The starting design is a helical minibinder of 89 residues that sits against the strands and neighboring loops of a WYL domain-containing protein from Thalassospira sp.

Target: MDMLDFLEDAIDQMRVISITYAPGDRVIEPHALGRTRDGHYVLRAYQTSGATSSGKPEGWKLFRVDRIYDACGLDMKFEFPRPLYNPLDSAMRGGVIAHL

Starting design: QFSFSVSNFEGLTDDQKVEFFENEIEEYIMNYLGNPYAEKSEEEKKEELESLAKIVKEVGSKKFLEAVLKALKEFDPEAYKELKKELAQ

The predicted pose of the binder on its target:
Amino acid sequence: MDMLDFLEDAIDQMRVISITYAPGDRVIEPHALGRTRDGHYVLRAYQTSGATSSGKPEGWKLFRVDRIYDACGLDMKFEFPRPLYNPLDSAMRGGVIAHL
Amino acid sequence: QFSFSVSNFEGLTDDQKVEFFENEIEEYIMNYLGNPYAEKSEEEKKEELESLAKIVKEVGSKKFLEAVLKALKEFDPEAYKELKKELAQ
């Protein structure tokens, strides 16, 4: 399965996933998939645990899809978007592909 | 509040400096400086940009500078403009 198809399906199913994204593995709730103005694919997700290079491990993160080394679905779902979720993501000026 | 310094670049080639950027610094730009969900004061952001400018100047790699500027332009255009001002001084 293509990475973009996997991420879109995870959003559609509200599935918790694990990604390998430097400096390590992260558990995330994927909320939106889109493109930046420059055409890079980016994923907006709420990280619940794992590695980070950007402050605390829990919180809202943006990931470049081309930096995701590996991804897998976990046997868990989340029921609601996280508080303050904005589907008009300022990083996705090149268009939104999938969103909650 | 990045966790790297000029010493992290000692002995690295230009390509390795860009790889360090991609692994450590790009997420900082995306997920702290340009993150609308991150809480930070204007003073904190300015201090962080001044520190980043110092590191970029001291590392002295054109490829590294270009990578930093490209990410800022894409993910935090206001910070991009400010960093260019700092580097011009």

The binder's first helix lies across target L62, F63 and R64, the loop after it reaches target W60, and its third helix rests by target T36. All structures here are computed, and every effect on binding is a prediction drawn from the modelled interface, not a measurement. Each replacement is made on the best design so far, called the template.

## Design 1: K17→A

Binder K17 sits in the first helix and makes no lasting contact with the target. The predicted effect of K17→A on binding, judged against the template, is a reduction, so lysine stays.

Alanine makes no steady contact either, but binder E22 loses its salt bridge to target R67, and binder N31 stops resting against target L62. The replacement may subtly change how the helix sits.

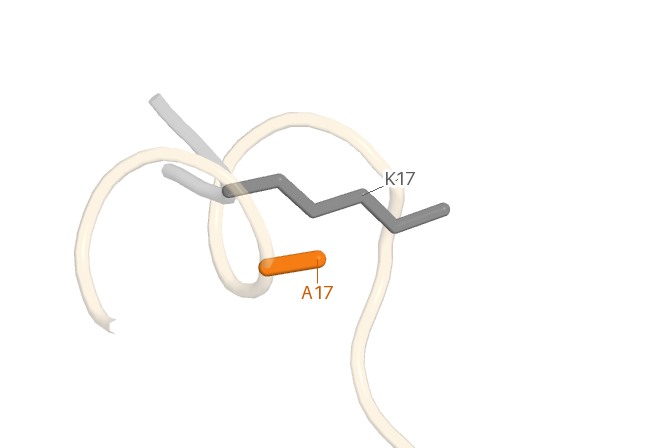
K17→A, with the old side chain in gray and the new one in orange; target residues, blue in these close-ups, are too distant to appear. Here and below, any dashes link polar atoms that lie close in one sampled model; the text follows the consensus of the predictions, so the two can differ.

## Design 2: E48→D

Binder E48, in the second helix, has no regular partner on the target. Relative to the template, E48→D is predicted to bind about the same and is not kept. Aspartate also stays clear of the target, and a shorter side chain with the same charge probably changes little here.

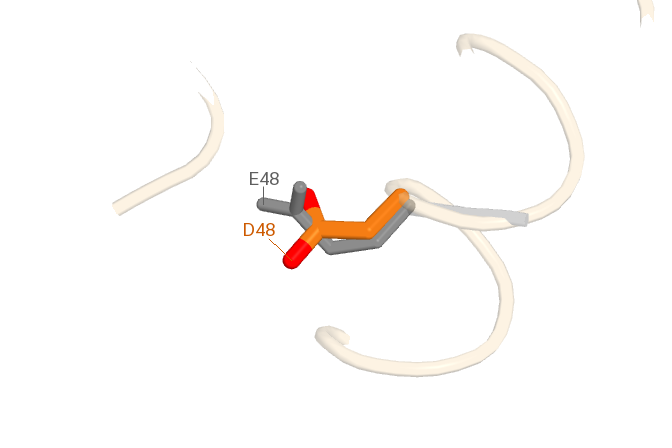
E48→D, with no target residue near enough to draw.

## Design 3: F75→Y

Binder F75, in the third helix, nestles against target T36, V42 and L62. Introducing F75→Y increases the predicted affinity, and this design becomes the template.

Tyrosine keeps the contacts with T36 and L62 but gives up V42. Its hydroxyl may suit the polar surroundings of this hydrophobic patch, although no new contact in this model accounts for the gain.

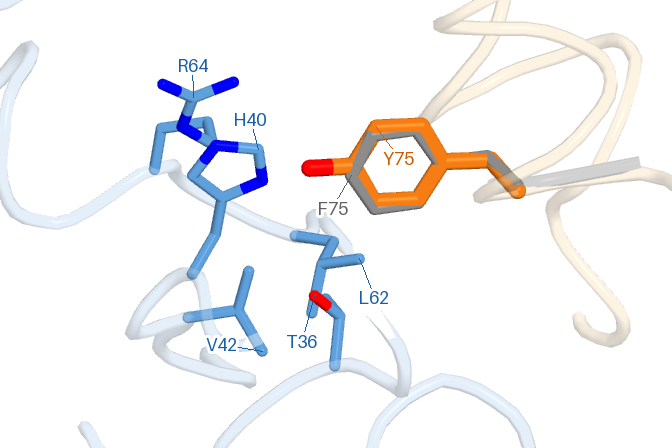
F75→Y among target T36, H40, V42, L62 and R64.

## Design 4: Y37→K

Binder Y37, in the loop after the first helix, lies against target R44 and W60 and hydrogen-bonds to the backbone of target N86. The computed effect of Y37→K is a large reduction in binding, so tyrosine stays.

The variant cannot be placed on the target with confidence. Lysine probably fails both by removing a broad aromatic face and by bringing positive charge toward R44.

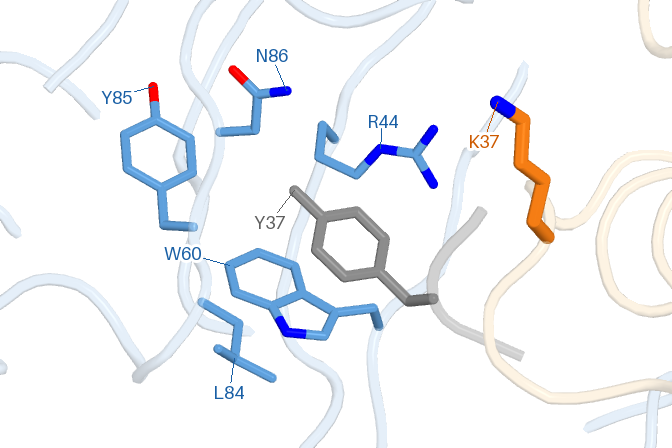
Y37→K, overlaid on the template's pose, with target R44, W60, L84, Y85 and N86.

## Design 5: Y75→K

The ring of binder Y75 rests on target T36 and L62. Relative to the template, Y75→K is predicted to bind far worse and is discarded.

No reliable pose emerges. A flexible, charged chain is likely a poor substitute for a ring covering L62, particularly with the positive target R44 and R64 nearby.

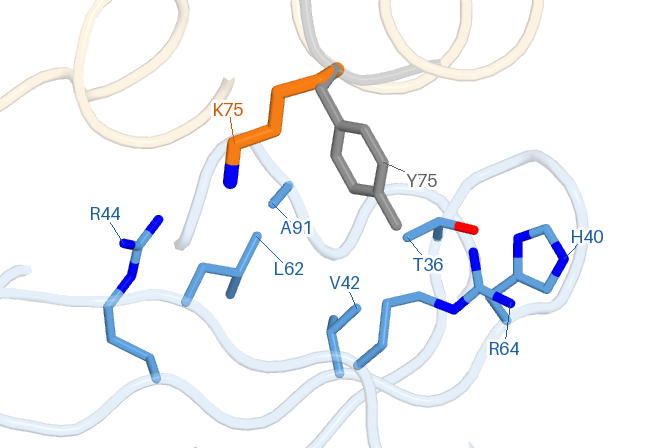
Y75→K, overlaid on the template's pose, with target residues including T36, R44, L62 and R64.

## Design 6: Y32→D

Binder Y32 belongs to the first helix but does not consistently touch the target. Introducing Y32→D raises the modelled affinity, and the replacement joins the template.

Aspartate gains no steady contact. Meanwhile, binder E22 stops packing against target R67, and binder E27 loses its hydrogen bond and packing with target S54. These changes do not explain the improvement, though extra negative charge might suit such an arginine-rich site.

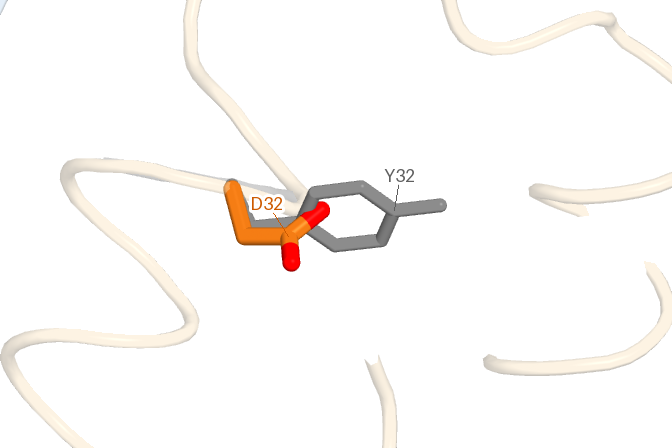
Y32→D, with no target residue close enough to show.

## Design 7: M30→I

Binder M30 stretches from the first helix across target L62, F63 and R64. The predicted effect of M30→I is roughly neutral, and the template keeps methionine.

The shorter, branched isoleucine reaches only L62. Elsewhere, binder E22 regains its salt bridge to target R67 and binder Y37 meets target L84, while binder E74 and P77 lose touch with target R93. Hydrophobic cover for L62 may be enough, or the gains and losses may cancel.

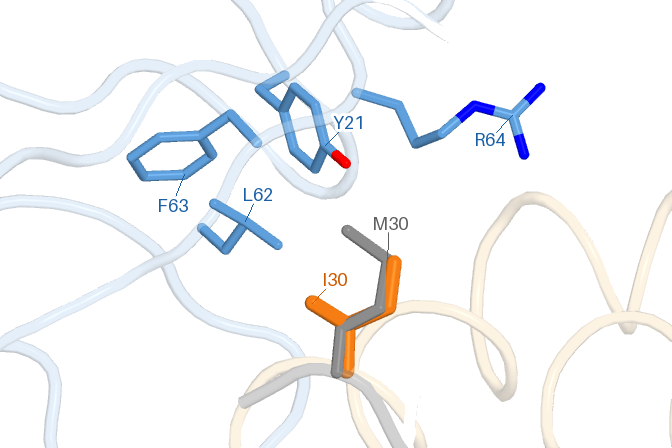
M30→I beside target Y21, L62, F63 and R64.

## Design 8: Q1→L

Binder Q1, at the very start of the chain, only grazes target S54. Compared with the template, Q1→L is expected to bind worse, so it is dropped. Leucine finds no steady partner. An exposed hydrophobic side chain could be unfavorable, but the contacts offer little explanation.

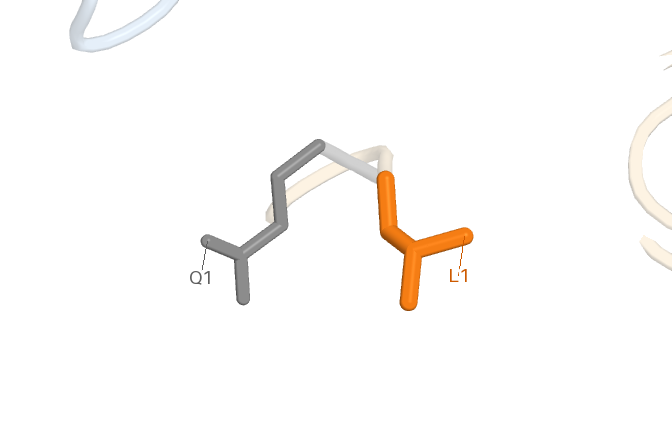
Q1→L, with no target residue within drawing range.

## Design 9: A79→G

Binder A79 sits in the fourth helix, without a stable contact to the target. Introducing A79→G increases the computed affinity, and glycine is carried forward.

Glycine makes no steady contact of its own, but binder Y37 now also leans on target Y85. A more flexible backbone might let the binder settle slightly differently, though that link is uncertain.

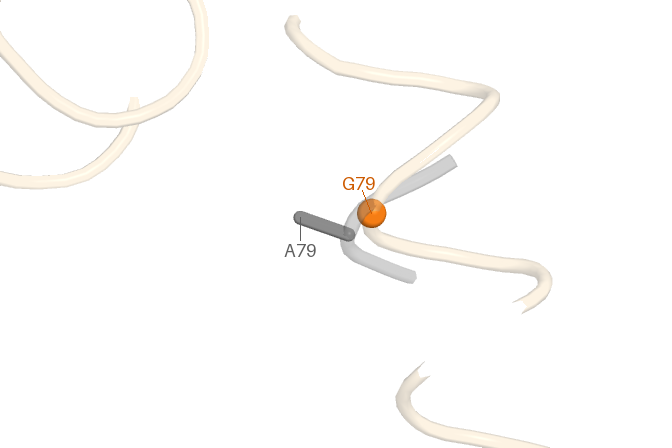
A79→G, with no target residue near enough to appear.

## Design 10: K70→R

Binder K70, in the third helix, brushes target D38. Judged against the template, the predicted effect of K70→R is about neutral, and lysine stays. Arginine makes the same glancing contact. Neither forms a steady salt bridge with D38, which may be why the choice matters little.

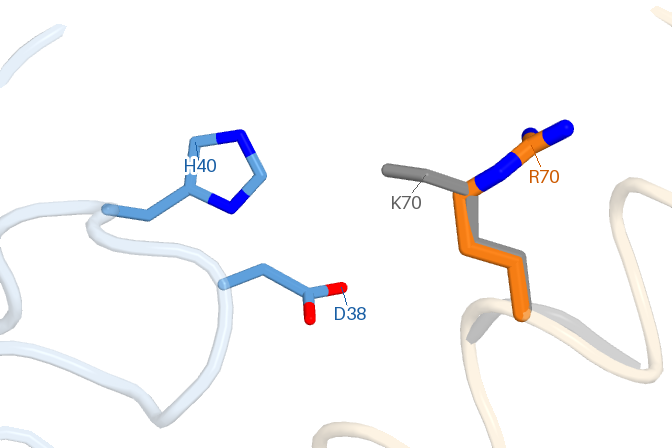
K70→R near target D38 and H40.

## Design 11: K73→R

Binder K73, one helical turn along, lies against target R37 even though both are positive. Relative to the template, K73→R is predicted to bind much the same and is not adopted. Arginine preserves both the packing and the closeness of like charges, so the balance presumably holds.

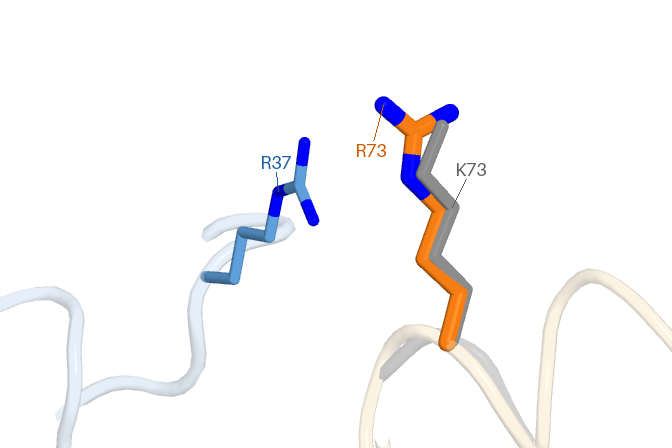
K73→R next to target R37.

## Design 12: Y75→F

In the current template, binder Y75 touches target T36 and L62 and also hydrogen-bonds to target R64. Introducing Y75→F lowers the predicted affinity, so tyrosine remains.

Phenylalanine keeps the ring contacts but cannot make the hydrogen bond. Binder K73 also parts from target R37, and new first-helix contacts with target K61, F63 and R67 apparently do not compensate. Tyrosine has now come out ahead in two backgrounds, which points to a useful role for its hydroxyl.

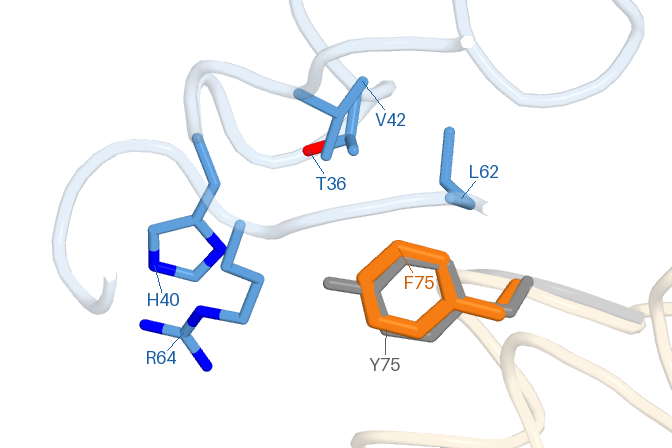
Y75→F among target T36, H40, V42, L62 and R64.

## Design 13: M30→E

Binder M30 now rests against target L62 and R64. The modelled effect of M30→E on binding is a large reduction, and the replacement is rejected.

Glutamate abandons that packing for a salt bridge with target R67, while binder E27 picks up polar contacts with target R26 and S53. Since isoleucine is tolerated and still touches L62, the likely cost is the loss of hydrophobic cover there. New salt bridges need not mean a better interface.

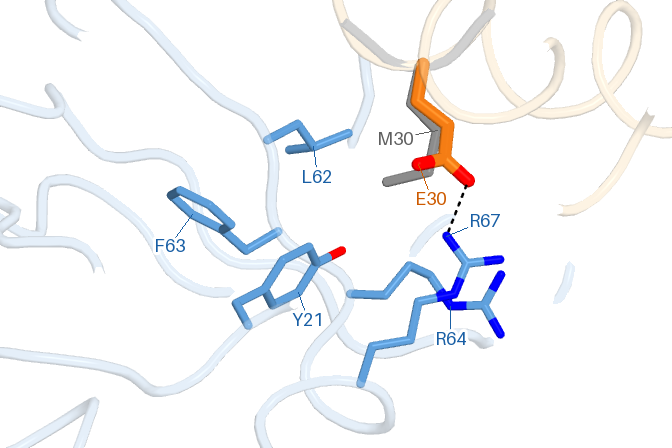
M30→E with target Y21, L62, F63, R64 and R67.

## Design 14: I25→A

Binder I25, in the first helix, has no persistent contact with the target. Relative to the template, I25→A is predicted to bind worse, so isoleucine stays.

Alanine does not engage the target either. The first helix gains contacts with target R26, K61 and F63, while binder K73 stops packing against target R37. These shifts give no clear explanation, but the larger side chain may help support the binder's own fold.

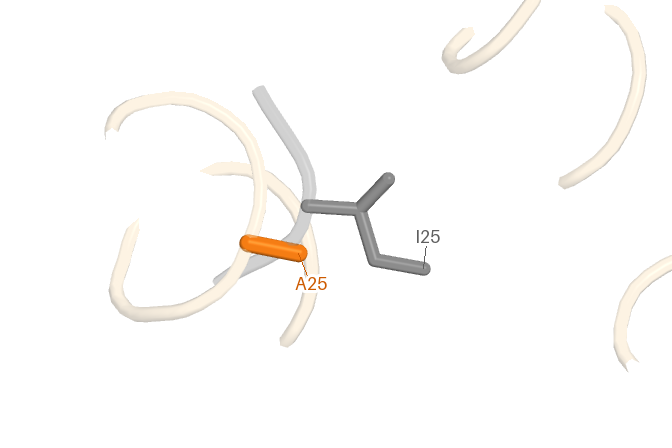
I25→A, with no target residue close enough to draw.

## Design 15: N31→I

Binder N31, late in the first helix, hydrogen-bonds to the backbone of target L62. Introducing N31→I sharply decreases the expected affinity, and the template is unchanged.

The variant has no trustworthy placement on the target. Isoleucine's side chain cannot hydrogen-bond, so it probably leaves a polar group on the target strand unpaired, and its branching may crowd the site.

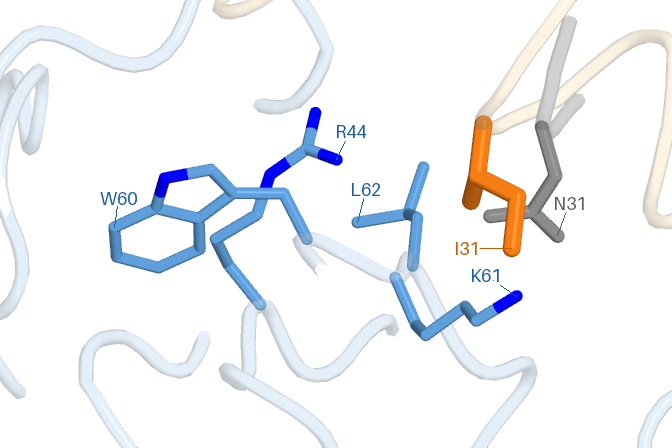
N31→I with target R44, W60, K61 and L62.

## Design 16: E26→K

Binder E26, in the first helix, forms salt bridges with target R64 and R67. The predicted effect of E26→K is a reduction in binding, so glutamate is retained. Lysine loses both bridges and puts its positive charge near R64, likely turning attraction into repulsion.

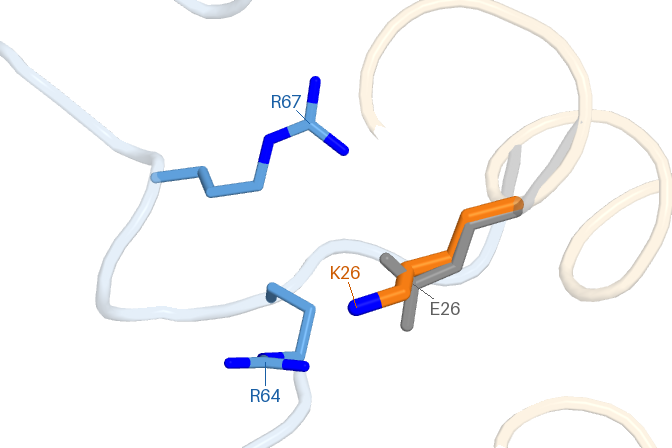
E26→K facing target R64 and R67.

## Design 17: N35→L

Binder N35, in the same loop as Y37, hydrogen-bonds to the backbone of target W60. Against the template, N35→L is computed to bind far worse and is set aside.

Leucine merely skims target R44 and W60. Binder Y37 loses its packing with target R44, binder K73 its packing with target R37, and binder Y75 its hydrogen bond to target R64, although the first helix gains some contacts. The asparagine's hydrogen bond seems to help align the wider interface.

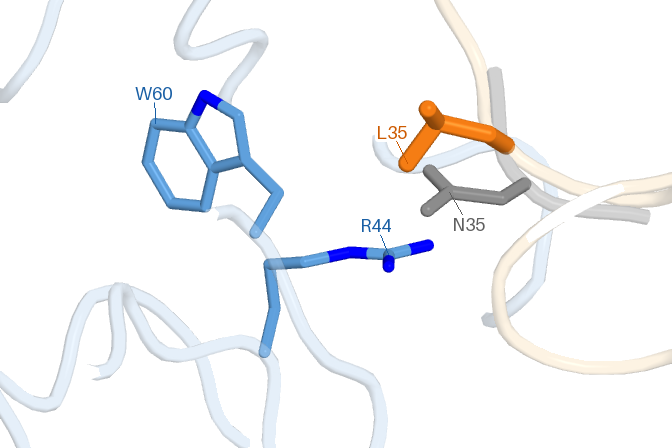
N35→L beside target R44 and W60.

## Design 18: E74→N

Binder E74, in the third helix, hydrogen-bonds to target T36 and H40 and, through its backbone, to target R93. It also presses against T36 and the similarly charged target D38. Introducing E74→N leaves the predicted affinity essentially unchanged, and glutamate stays.

Asparagine keeps the packing and the bond to T36, and trades the bonds with H40 and R93 for bonds to the side chain and backbone of D38. The new bonds and the relief of repulsion plausibly offset what is lost.

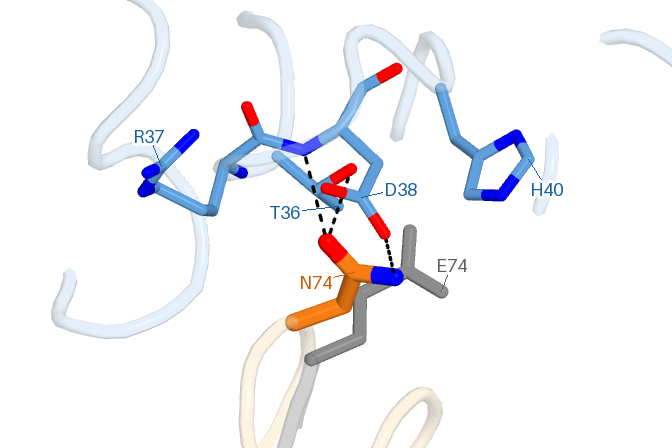
E74→N with target T36, R37, D38 and H40.

## What this target wants

The best design carries Y32→D + F75→Y + A79→G and is predicted to bind far better than the start, with a confidently modelled interface.

Final design: QFSFSVSNFEGLTDDQKVEFFENEIEEYIMNDLGNPYAEKSEEEKKEELESLAKIVKEVGSKKFLEAVLKALKEYDPEGYKELKKELAQ

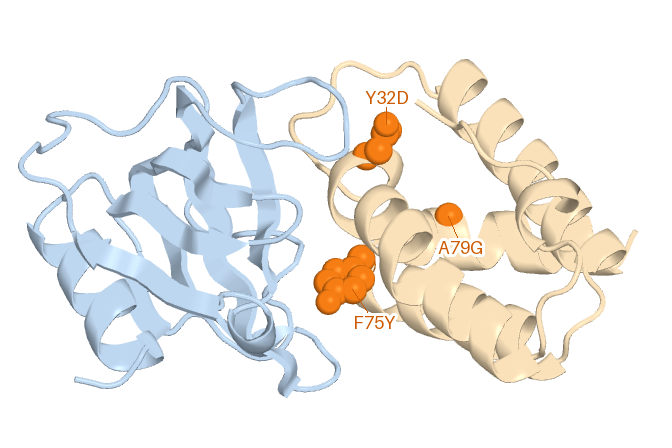
The final complex, with the target in pale blue, the binder in pale orange and side chains that differ from the start as orange spheres.

The predictions favor a binder that covers target L62 with hydrophobic side chains and satisfies the polar groups around it. At binder position 30, methionine or isoleucine serves. At position 75, tyrosine is preferred to phenylalanine, probably because it can also hydrogen-bond to target R64. Binder Y37 supplies another ring, against target R44 and W60.

Around these, the models favor asparagines at binder positions 31 and 35 to pair with the backbone of target L62 and W60, and an acidic residue at 26 to meet target R64 and R67. The third helix allows some latitude, accepting lysine or arginine at 70 and 73, and glutamate or asparagine at 74. Away from direct contact, binder D32 and G79 are favored, as is keeping Q1, K17 and I25, for less certain reasons.

The predictions argue most strongly against replacing either interface tyrosine with lysine, putting glutamate at position 30, or exchanging the backbone-binding asparagines for hydrophobic residues. Reversing the charge at position 26 carries a smaller but clear predicted cost.